# Side-chain replacements in a nanobody against a Prymnesiovirus deoxynucleoside kinase domain

The surface covered by this nanobody consists mainly of a helix near the target's C terminus and the loop leading into it. The target is a deoxynucleoside kinase domain-containing protein from an unclassified Prymnesiovirus. All structures and binding outcomes here are computed predictions, not experimental measurements.

Target sequence: MTTDKQPIIISFEGNIGSGKSSIFKYVEHNCDTIFSNELKICFIPEPKNVILSIVDYYDLSYQMYAYITRIYALNDAIGKNYDIIFTERSMLSDKNVFGKMARKEFASYNIDENIYYKLYTKLYAKFEPYLDNIKFIYIRTTPDACLNRINKMYNKGDYYMLYNIQNYHHFYDVWLNTTDMIEKNAVIIINGNNETNKSLFVENNFYDILMNKIVKFVSK

Starting nanobody: DVQLVESGGGLVQAGGSLRVSCAASGRTFNILAMGWFRQAPGKEREFVAAIYVITNTKYYADSVKGRFTISRDSAKNTVYLQMNSLKPEDTAVYYCAAETIDEDDDDDDDDLEHYWGQGTQVTVSS

Predicted complex (target, then binder):
């Protein structure tokens, strides 16, 4: 017998290089000490090797693999009676950020964006009932900090243009950094630049403040 | 504004145990963490232990790890420090401290404020 329990779905969002993945992993690793042991919690990581660049959007097979993988993981988790499902990005990331960037750049390359948009629309529509009450944890990191972290990972690499990082930052802000989203408690915004106030008790309290905010956000 | 009141200090023989308490009042909903410092005569105030109230995350100074346990009564906004296997070196005034966070919607950065209790004397005789 399956239950019709509706989980709270919470998506970690942020630019490439924002620290989103590190924060997602930290919460997953520490969830038993942070949340009540009575809560059943699922963590759905971002599909492995999903790279959202202009070149990647030429490869529809790759994009479809990523979206199908994300949809399958969410649909599987919804059927398992979890209280909370944390996701690392979401179909709404695809719609509001990466899909917008792709449509902008596909038009630039004379790609038929109608096929790509049509696929997004069909996939989104199937999950819209689950997405109506989704909440977001937006790791908001400046484009300069994101670029610096990306270059550090690739050891002097210039794999990401500042242009792409700036556009993703803009699309995330237009979507999530709004008074309406904040006032209806649909998003909390975390300063991902890792600037912390000096603590009496510990040398670095970034994660302690972060966890405090996340626990309060989930409970509300 | 948070007010902190310590209690439970006293005299104890080496190897013994003592429990000190810190009760918080006032604007307690903003408390991020509570903890203990101690100051022996002629020495600087030093960190002992802290607890983050929402996550129940605990931190200890190396000198007390394994001997001291910090805990919290969530209903009473009270933090306890259970001190076992006490040594003469533990003799100090024990100060409760609280760290609050201001969740101002218009500010991207969080402001931390710090509050201190009056202190309670712990004396460990040899």
């Amino acid at each position: 017998m399956t239950t019709d329990k509706q989980p709270i779905i919470i998506s970690f969002e942020g630019n490439i290089g924002s620290g989103k993945s590190s924060i997602f992993k930290y919460v997953e690793h520490n969830c038993d000490t942070i949340f009540s042991n009575e809560l059943k919690i699922c963590f759905i990581p971002e599909p492995k090797n999903v790279i959202l660049s202009i070149v990647d959007y030429y490869d529809l097979s790759y994009q479809m693999y990523a979206y199908i993988t994300r949809i399958y993981a969410l649909n599987d988790a919804i059927g398992k009676n979890y209280d909370i499902i944390f996701t690392e990005r979401s179909m709404l990331s695809d719609k509001n950020v990466f899909g917008k960037m792709a449509r902008k750049e596909f038009a630039s390359y004379n790609i038929d964006e109608n096929i790509y948009y049509k696929l997004y629309t069909k996939l989104y529509a199937k999950f819209e009932p689950y997405l109506d009450n989704i909440k977001f944890i937006y790791i908001r990191t400046t484009p300069d900090a994101c670029l610096n972290r990306i270059n550090k990972m690739y050891n002097k690499g210039d794999y990401y243009m500042l242009y792409n990082i700036q556009n993703y930052h803009h699309f995330y802000d237009v979507w999530l950094n709004t008074t309406d989203m904040i006032e209806k408690n649909a998003v909390i915004i975390i300063n991902g630049n890792n600037e912390t106030n000096k603590s009496l008790f510990v040398e670095n309290n970034f994660y302690d403040i972060l966890m405090n905010k996340i626990v309060k956000f989930v409970s509300k | 504004d948070v007010q902190l009141v310590e209690s439970g200090g006293g005299l104890v023989q080496a190897g013994g145990s003592l429990r000190v308490s810190c009760a918080a009042s006032g604007r307690t909903f903003n408390i991020l963490a509570m903890g203990w410092f101690r100051q022996a005569p002629g020495k600087e105030r030093e960190f002992v232990a802290a607890i983050y109230v929402i996550t129940n995350t605990k931190y200890y100074a190396d000198s007390v790890k394994g001997r001291f346990t910090i805990s919290r009564d969530s209903a009473k906004n009270t933090v306890y420090l259970q001190m076992n296997s006490l040594k003469p070196e533990d003799t100090a005034v024990y100060y409760c401290a609280a760290e609050t966070i201001d969740e101002d919607d218009d500010d991207d950065d969080d402001d931390l404020e710090h509050y201190w209790g009056q202190g309670t004397q712990v004396t460990v005789s040899s």

Numbering runs sequentially along each chain, without an antibody scheme. In the starting model, target L200 and F201 in the loop rest against the nanobody framework, while the CDRs reach the helix from target D208 to K216. Every replacement is in the nanobody, and each mutant is built on and compared with the incumbent, the best design so far.

## 1. I54->V + I101->M

The calculation rates this mutant level with the starting design, which remains the incumbent. In CDR2, the smaller V54 keeps target N212 and exchanges V215 for M211. In CDR3, the flexible M101 retains target I209 and also reaches K213. Both replacements preserve hydrophobic contact with the helix, which may explain why little changes.

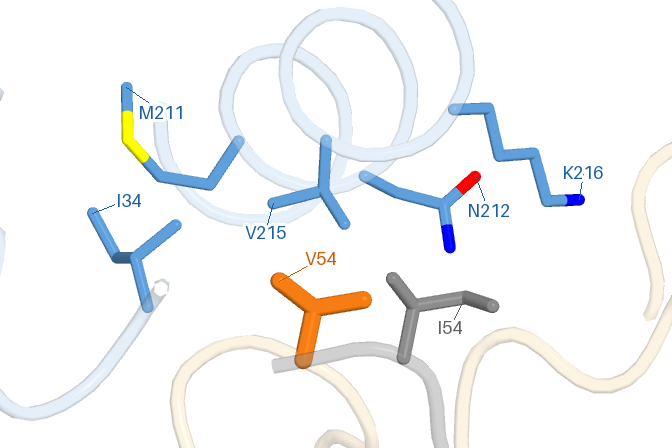
I54->V beside target M211, N212 and V215, with the old side chain gray, the new one orange and target residues blue. Dashes in these pictures mark polar contacts in a single prediction; the text goes by what most predictions agree on, which may be fewer bonds.

## 2. N56->R + D108->E

This pair is neither favored nor disfavored, and is not kept. Neither original residue has a steady contact. R56 in CDR2 now lies against target T33, and the longer E108 in CDR3 forms a salt bridge with target R140. Nanobody L112 meanwhile loses target N197, and the new contacts bring no net gain.

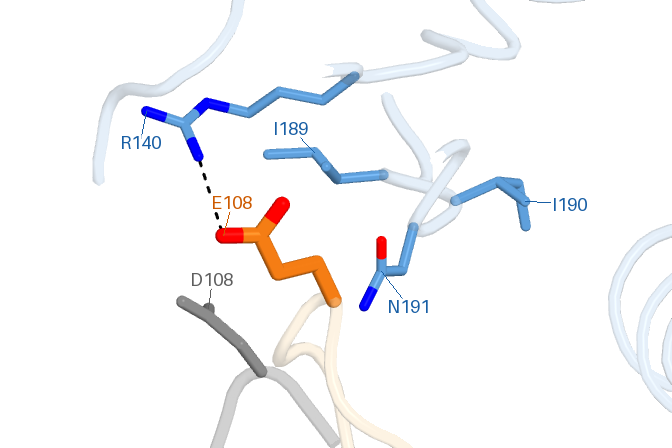
D108->E with target R140, I189 and N191.

## 3. E99->R + D109->A

The calculation strongly disfavors this mutant, and the incumbent stands. E99 in CDR3 normally hydrogen-bonds to target S199 and the L200 backbone while touching F201, and D109 hydrogen-bonds to target N191. The mutant cannot be placed reliably, so its contacts are unknown. Arginine cannot accept hydrogen bonds as a carboxylate does, a plausible cause, although alanine removes a polar group too.

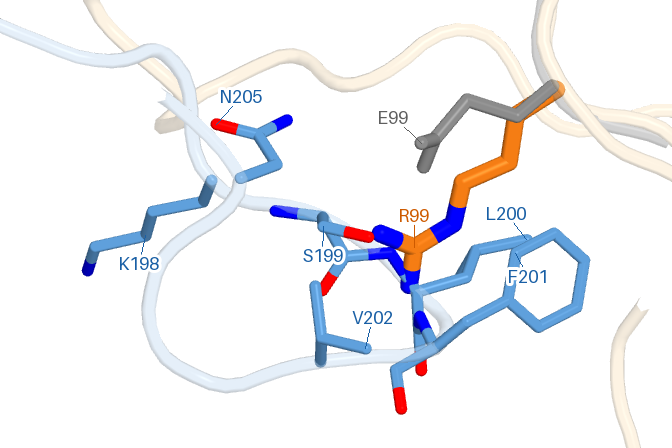
E99->R near target S199, L200 and F201, with the mutant laid onto the incumbent's pose.

## 4. T55->S + E99->P + L112->I

These replacements are heavily disfavored and are discarded. In the incumbent, T55 in CDR2 touches target I34 and M211, and L112 in CDR3 touches target N197. No dependable binding mode emerges for the mutant. Proline removes the hydrogen bonds of E99 and constrains the backbone. Mutants 3 and 4 together suggest that E99 anchors the target loop, though neither changes it alone.

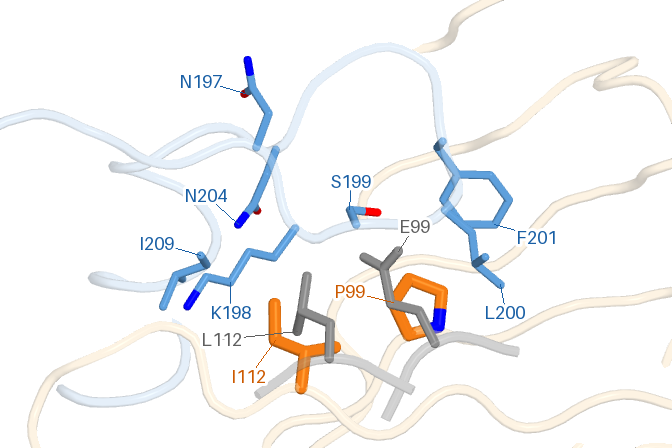
E99->P + L112->I with target N197, S199, L200 and F201.

## 5. I54->V + E103->Q

The calculation shows no preference here, so the incumbent stays. V54 touches target M211 as well as N212 and V215. The neutral Q103 in CDR3 gives up a salt bridge with target K216 and finds no other steady partner. That bridge appears dispensable, at least alongside V54.

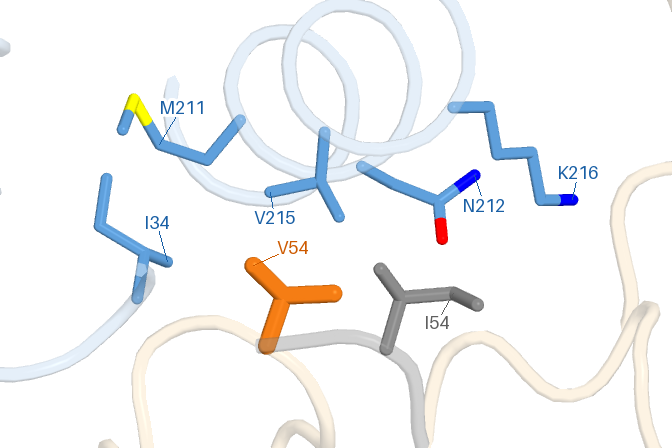
I54->V beside target M211, N212 and V215.

## 6. I54->V + N56->R + I101->M

This combination is favored by the calculation and becomes the incumbent. As before, V54 meets target M211 and N212, M101 spans I209 and K213, and R56 adds a contact with T33. Nanobody T55 also packs against target D208 and hydrogen-bonds to it. Only R56 distinguishes this mutant from mutant 1, so arginine seems to help in this background, perhaps by extending the covered surface. It brought no gain when paired with E108 in mutant 2.

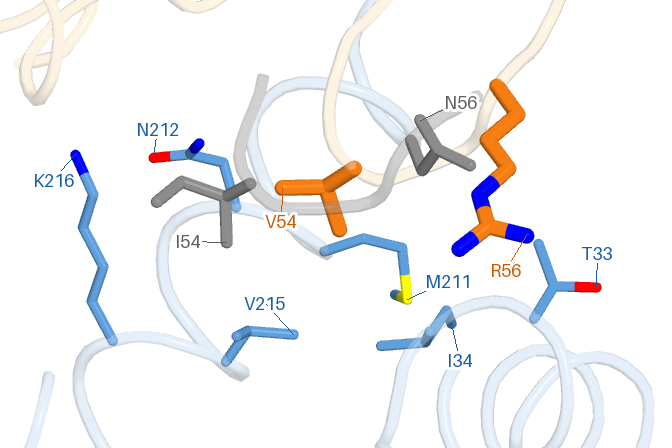
I54->V + N56->R with target T33, I34, M211 and N212.

## 7. D108->E + D110->T

The result is essentially a tie, and neither replacement is adopted. Both CDR3 aspartates lack steady partners in the incumbent's model. E108 pairs with target R140 and lies against I189 and N191, while T110 touches target I209 and hydrogen-bonds to K213. Nanobody M101 loses I209, so part of the apparent gain may be an exchange of contacts.

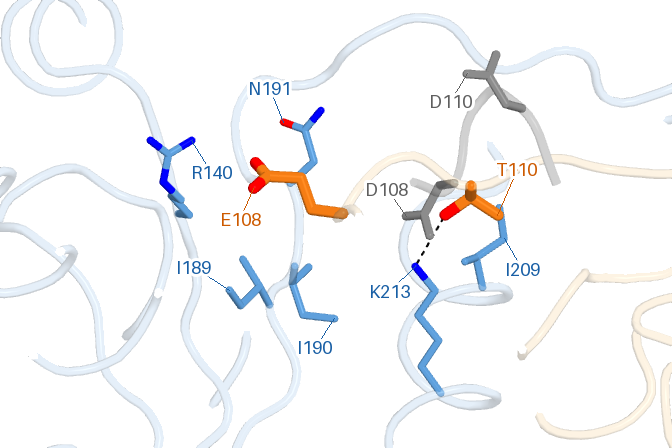
D108->E + D110->T near target R140, I189, I209 and K213, with the incumbent laid onto the mutant's pose.

## 8. V54->R + D104->E + D108->G

The calculation disfavors this mutant by a wide margin, leaving the incumbent in place. R54 hydrogen-bonds to target N212, but leaves M211 for V215 and K216, bringing two positive charges together. In CDR3, position 104 stays out of steady contact and G108 only grazes target K213. Repulsion and lost hydrophobic packing at position 54 are plausible causes, although glycine could also loosen CDR3.

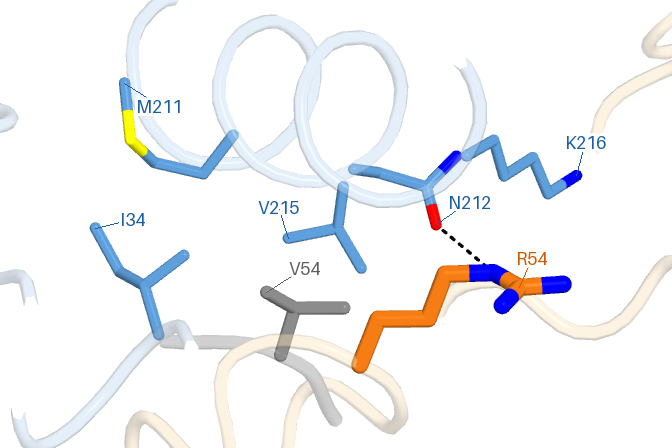
V54->R beside target M211, N212, V215 and K216.

## 9. F29->R + V54->P + Y59->F

This set is sharply disfavored and is dropped. Its placement is too uncertain to read, but each replacement carries a chemical risk. Arginine in CDR1 puts positive charge where F29 brushes target K216. Proline may distort CDR2 where V54 meets the helix. Phenylalanine lacks the hydroxyl through which Y59, also in CDR2, bonds to target D208. Their effects cannot be separated.

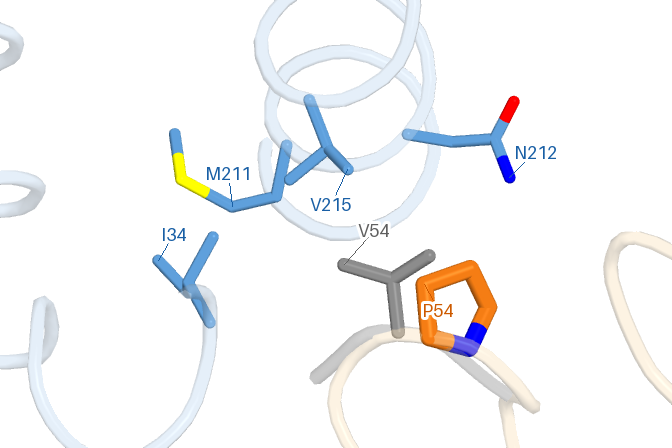
V54->P near target M211 and N212, with the mutant laid onto the incumbent's pose.

## 10. F29->L + A33->K + V54->Y

The calculation weighs heavily against this mutant, and the incumbent is retained. In CDR1, lysine replaces the small A33 against target F201 and hydrogen-bonds to S199 and N204, while the L29 backbone bonds to target K216. Y54 leaves target M211 and lies along N212, V215 and K216. The nanobody shifts, and its Y52 loses target S199, V202 and N205. The bulkier side chains probably displace a well-fitted interface, a cost their new hydrogen bonds do not repay.

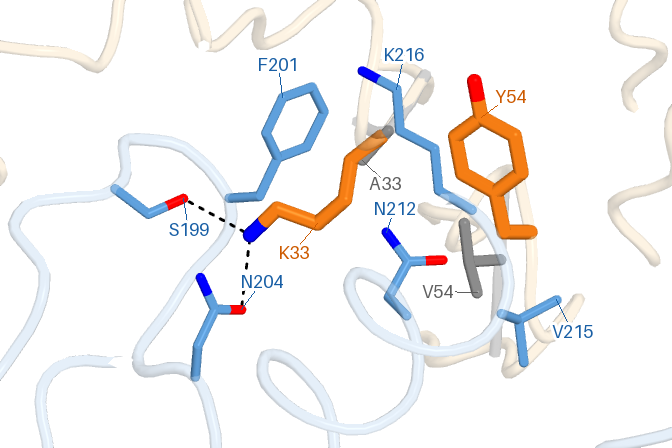
V54->Y + A33->K with target S199, F201, N212 and V215, the incumbent being laid onto the mutant's pose.

## 11. D108->Y + D109->E

The calculation is indifferent to this pair, which is not carried forward. Y108 makes only glancing contact with target I182, and E109 loses the faint contact of D109 with target N197. This stretch of CDR3 appears peripheral enough to accommodate an aromatic ring.

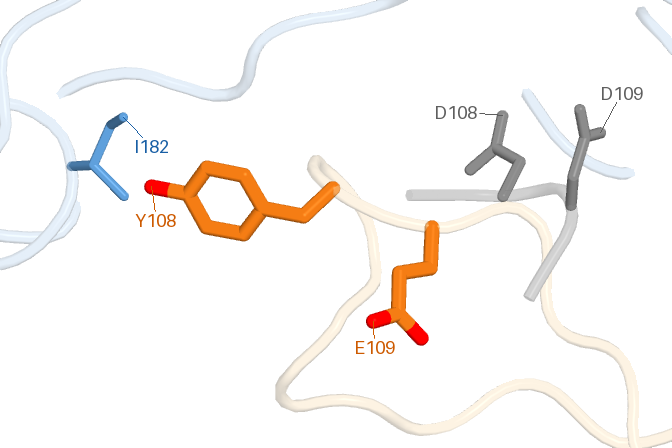
D108->Y + D109->E with target I182, the incumbent being laid onto the mutant's pose.

## 12. T57->N + D108->E

Favored by the calculation, this mutant takes over as the incumbent. T57 in CDR2 scarcely reaches target D208, whereas the amide of N57 hydrogen-bonds to it, joining nanobody T55 and Y59 around the same acidic residue. E108 has no steady partner in this model. The added bond is therefore the likelier explanation, although N57 is never tested alone.

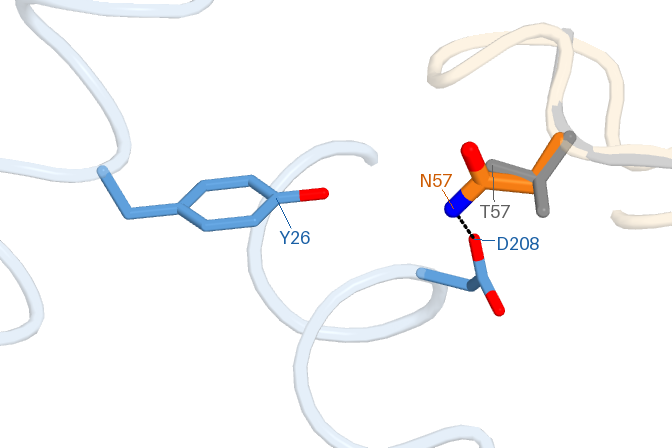
T57->N with target Y26 and D208.

## 13. Y52->A + Y59->V + D110->N

This mutant is disfavored, and the incumbent holds. In CDR2, A52 keeps contact with target D208 but loses the tyrosine's hydrogen bonds to S199 and N205 and its packing against V202. V59 still touches V202 but cannot bond to D208, and the bond from nanobody N57 also disappears. N110 turns a salt bridge with target K213 into a hydrogen bond. Thinning the CDR2 network probably accounts for much of the decline.

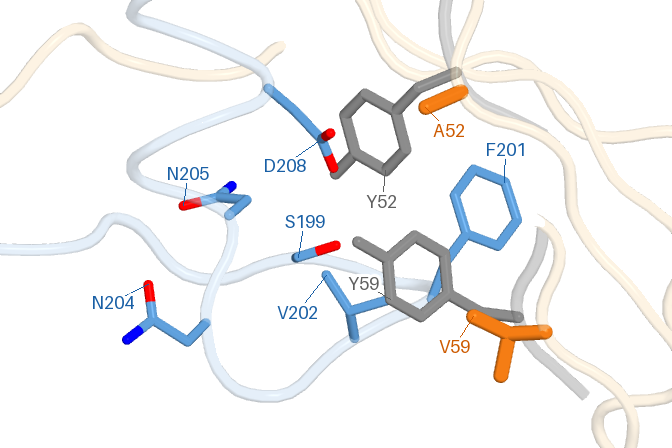
Y52->A + Y59->V with target S199, V202, N205 and D208.

## 14. L32->V + D110->T

The calculation favors this pair, and both replacements are kept. V32 in CDR1 retains target N212 and adds I209, which nanobody M101 relinquishes. T110 trades the salt bridge with target K213 for a hydrogen bond and packing, while nanobody E108 engages target R140 and I189. Since T110 gave no gain in mutant 7, the benefit may depend on V32 or on the changed background.

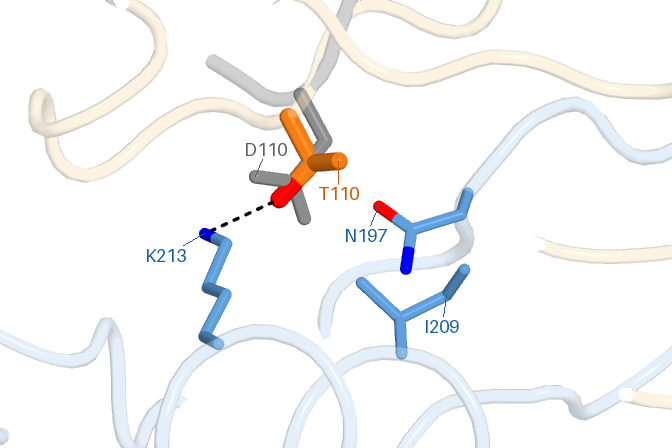
D110->T with target N197, I209 and K213.

## The resulting design and what the target favors

Mutant 14 is the best design overall, with a confidently modelled interface that the calculation strongly favors over the starting one. It carries L32->V + I54->V + N56->R + T57->N + I101->M + D108->E + D110->T.

Final nanobody: DVQLVESGGGLVQAGGSLRVSCAASGRTFNIVAMGWFRQAPGKEREFVAAIYVVTRNKYYADSVKGRFTISRDSAKNTVYLQMNSLKPEDTAVYYCAAETMDEDDDDEDTDLEHYWGQGTQVTVSS

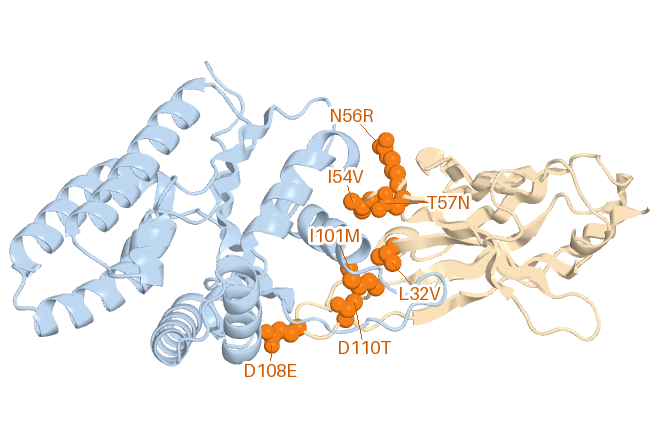
The final complex, with the target pale blue, the nanobody pale orange and side chains that differ from the start as orange spheres.

The predictions favor a hydrophobic seat for target L200 and F201, supplied by nanobody F37, F47, H114 and W116 and the small A33, A50 and A97. Beside it, they favor keeping E99 to hydrogen-bond with the target loop. Target D208 is best served by hydrogen-bond donors at nanobody positions 55, 57 and 59, with Y52 linking loop and helix.

Along the target helix, compact hydrophobic residues suit nanobody positions 32 and 54, methionine fits at 101, and R56 reaches outward to target T33. The acidic stretch of CDR3 is more tolerant, and its salt bridges alone are a poor guide to the outcome.

With the caveat that every disfavored mutant has several replacements, the predictions argue against replacing E99, trimming the CDR2 tyrosines, enlarging position 33, or putting bulk, proline or positive charge at position 54, near target K216.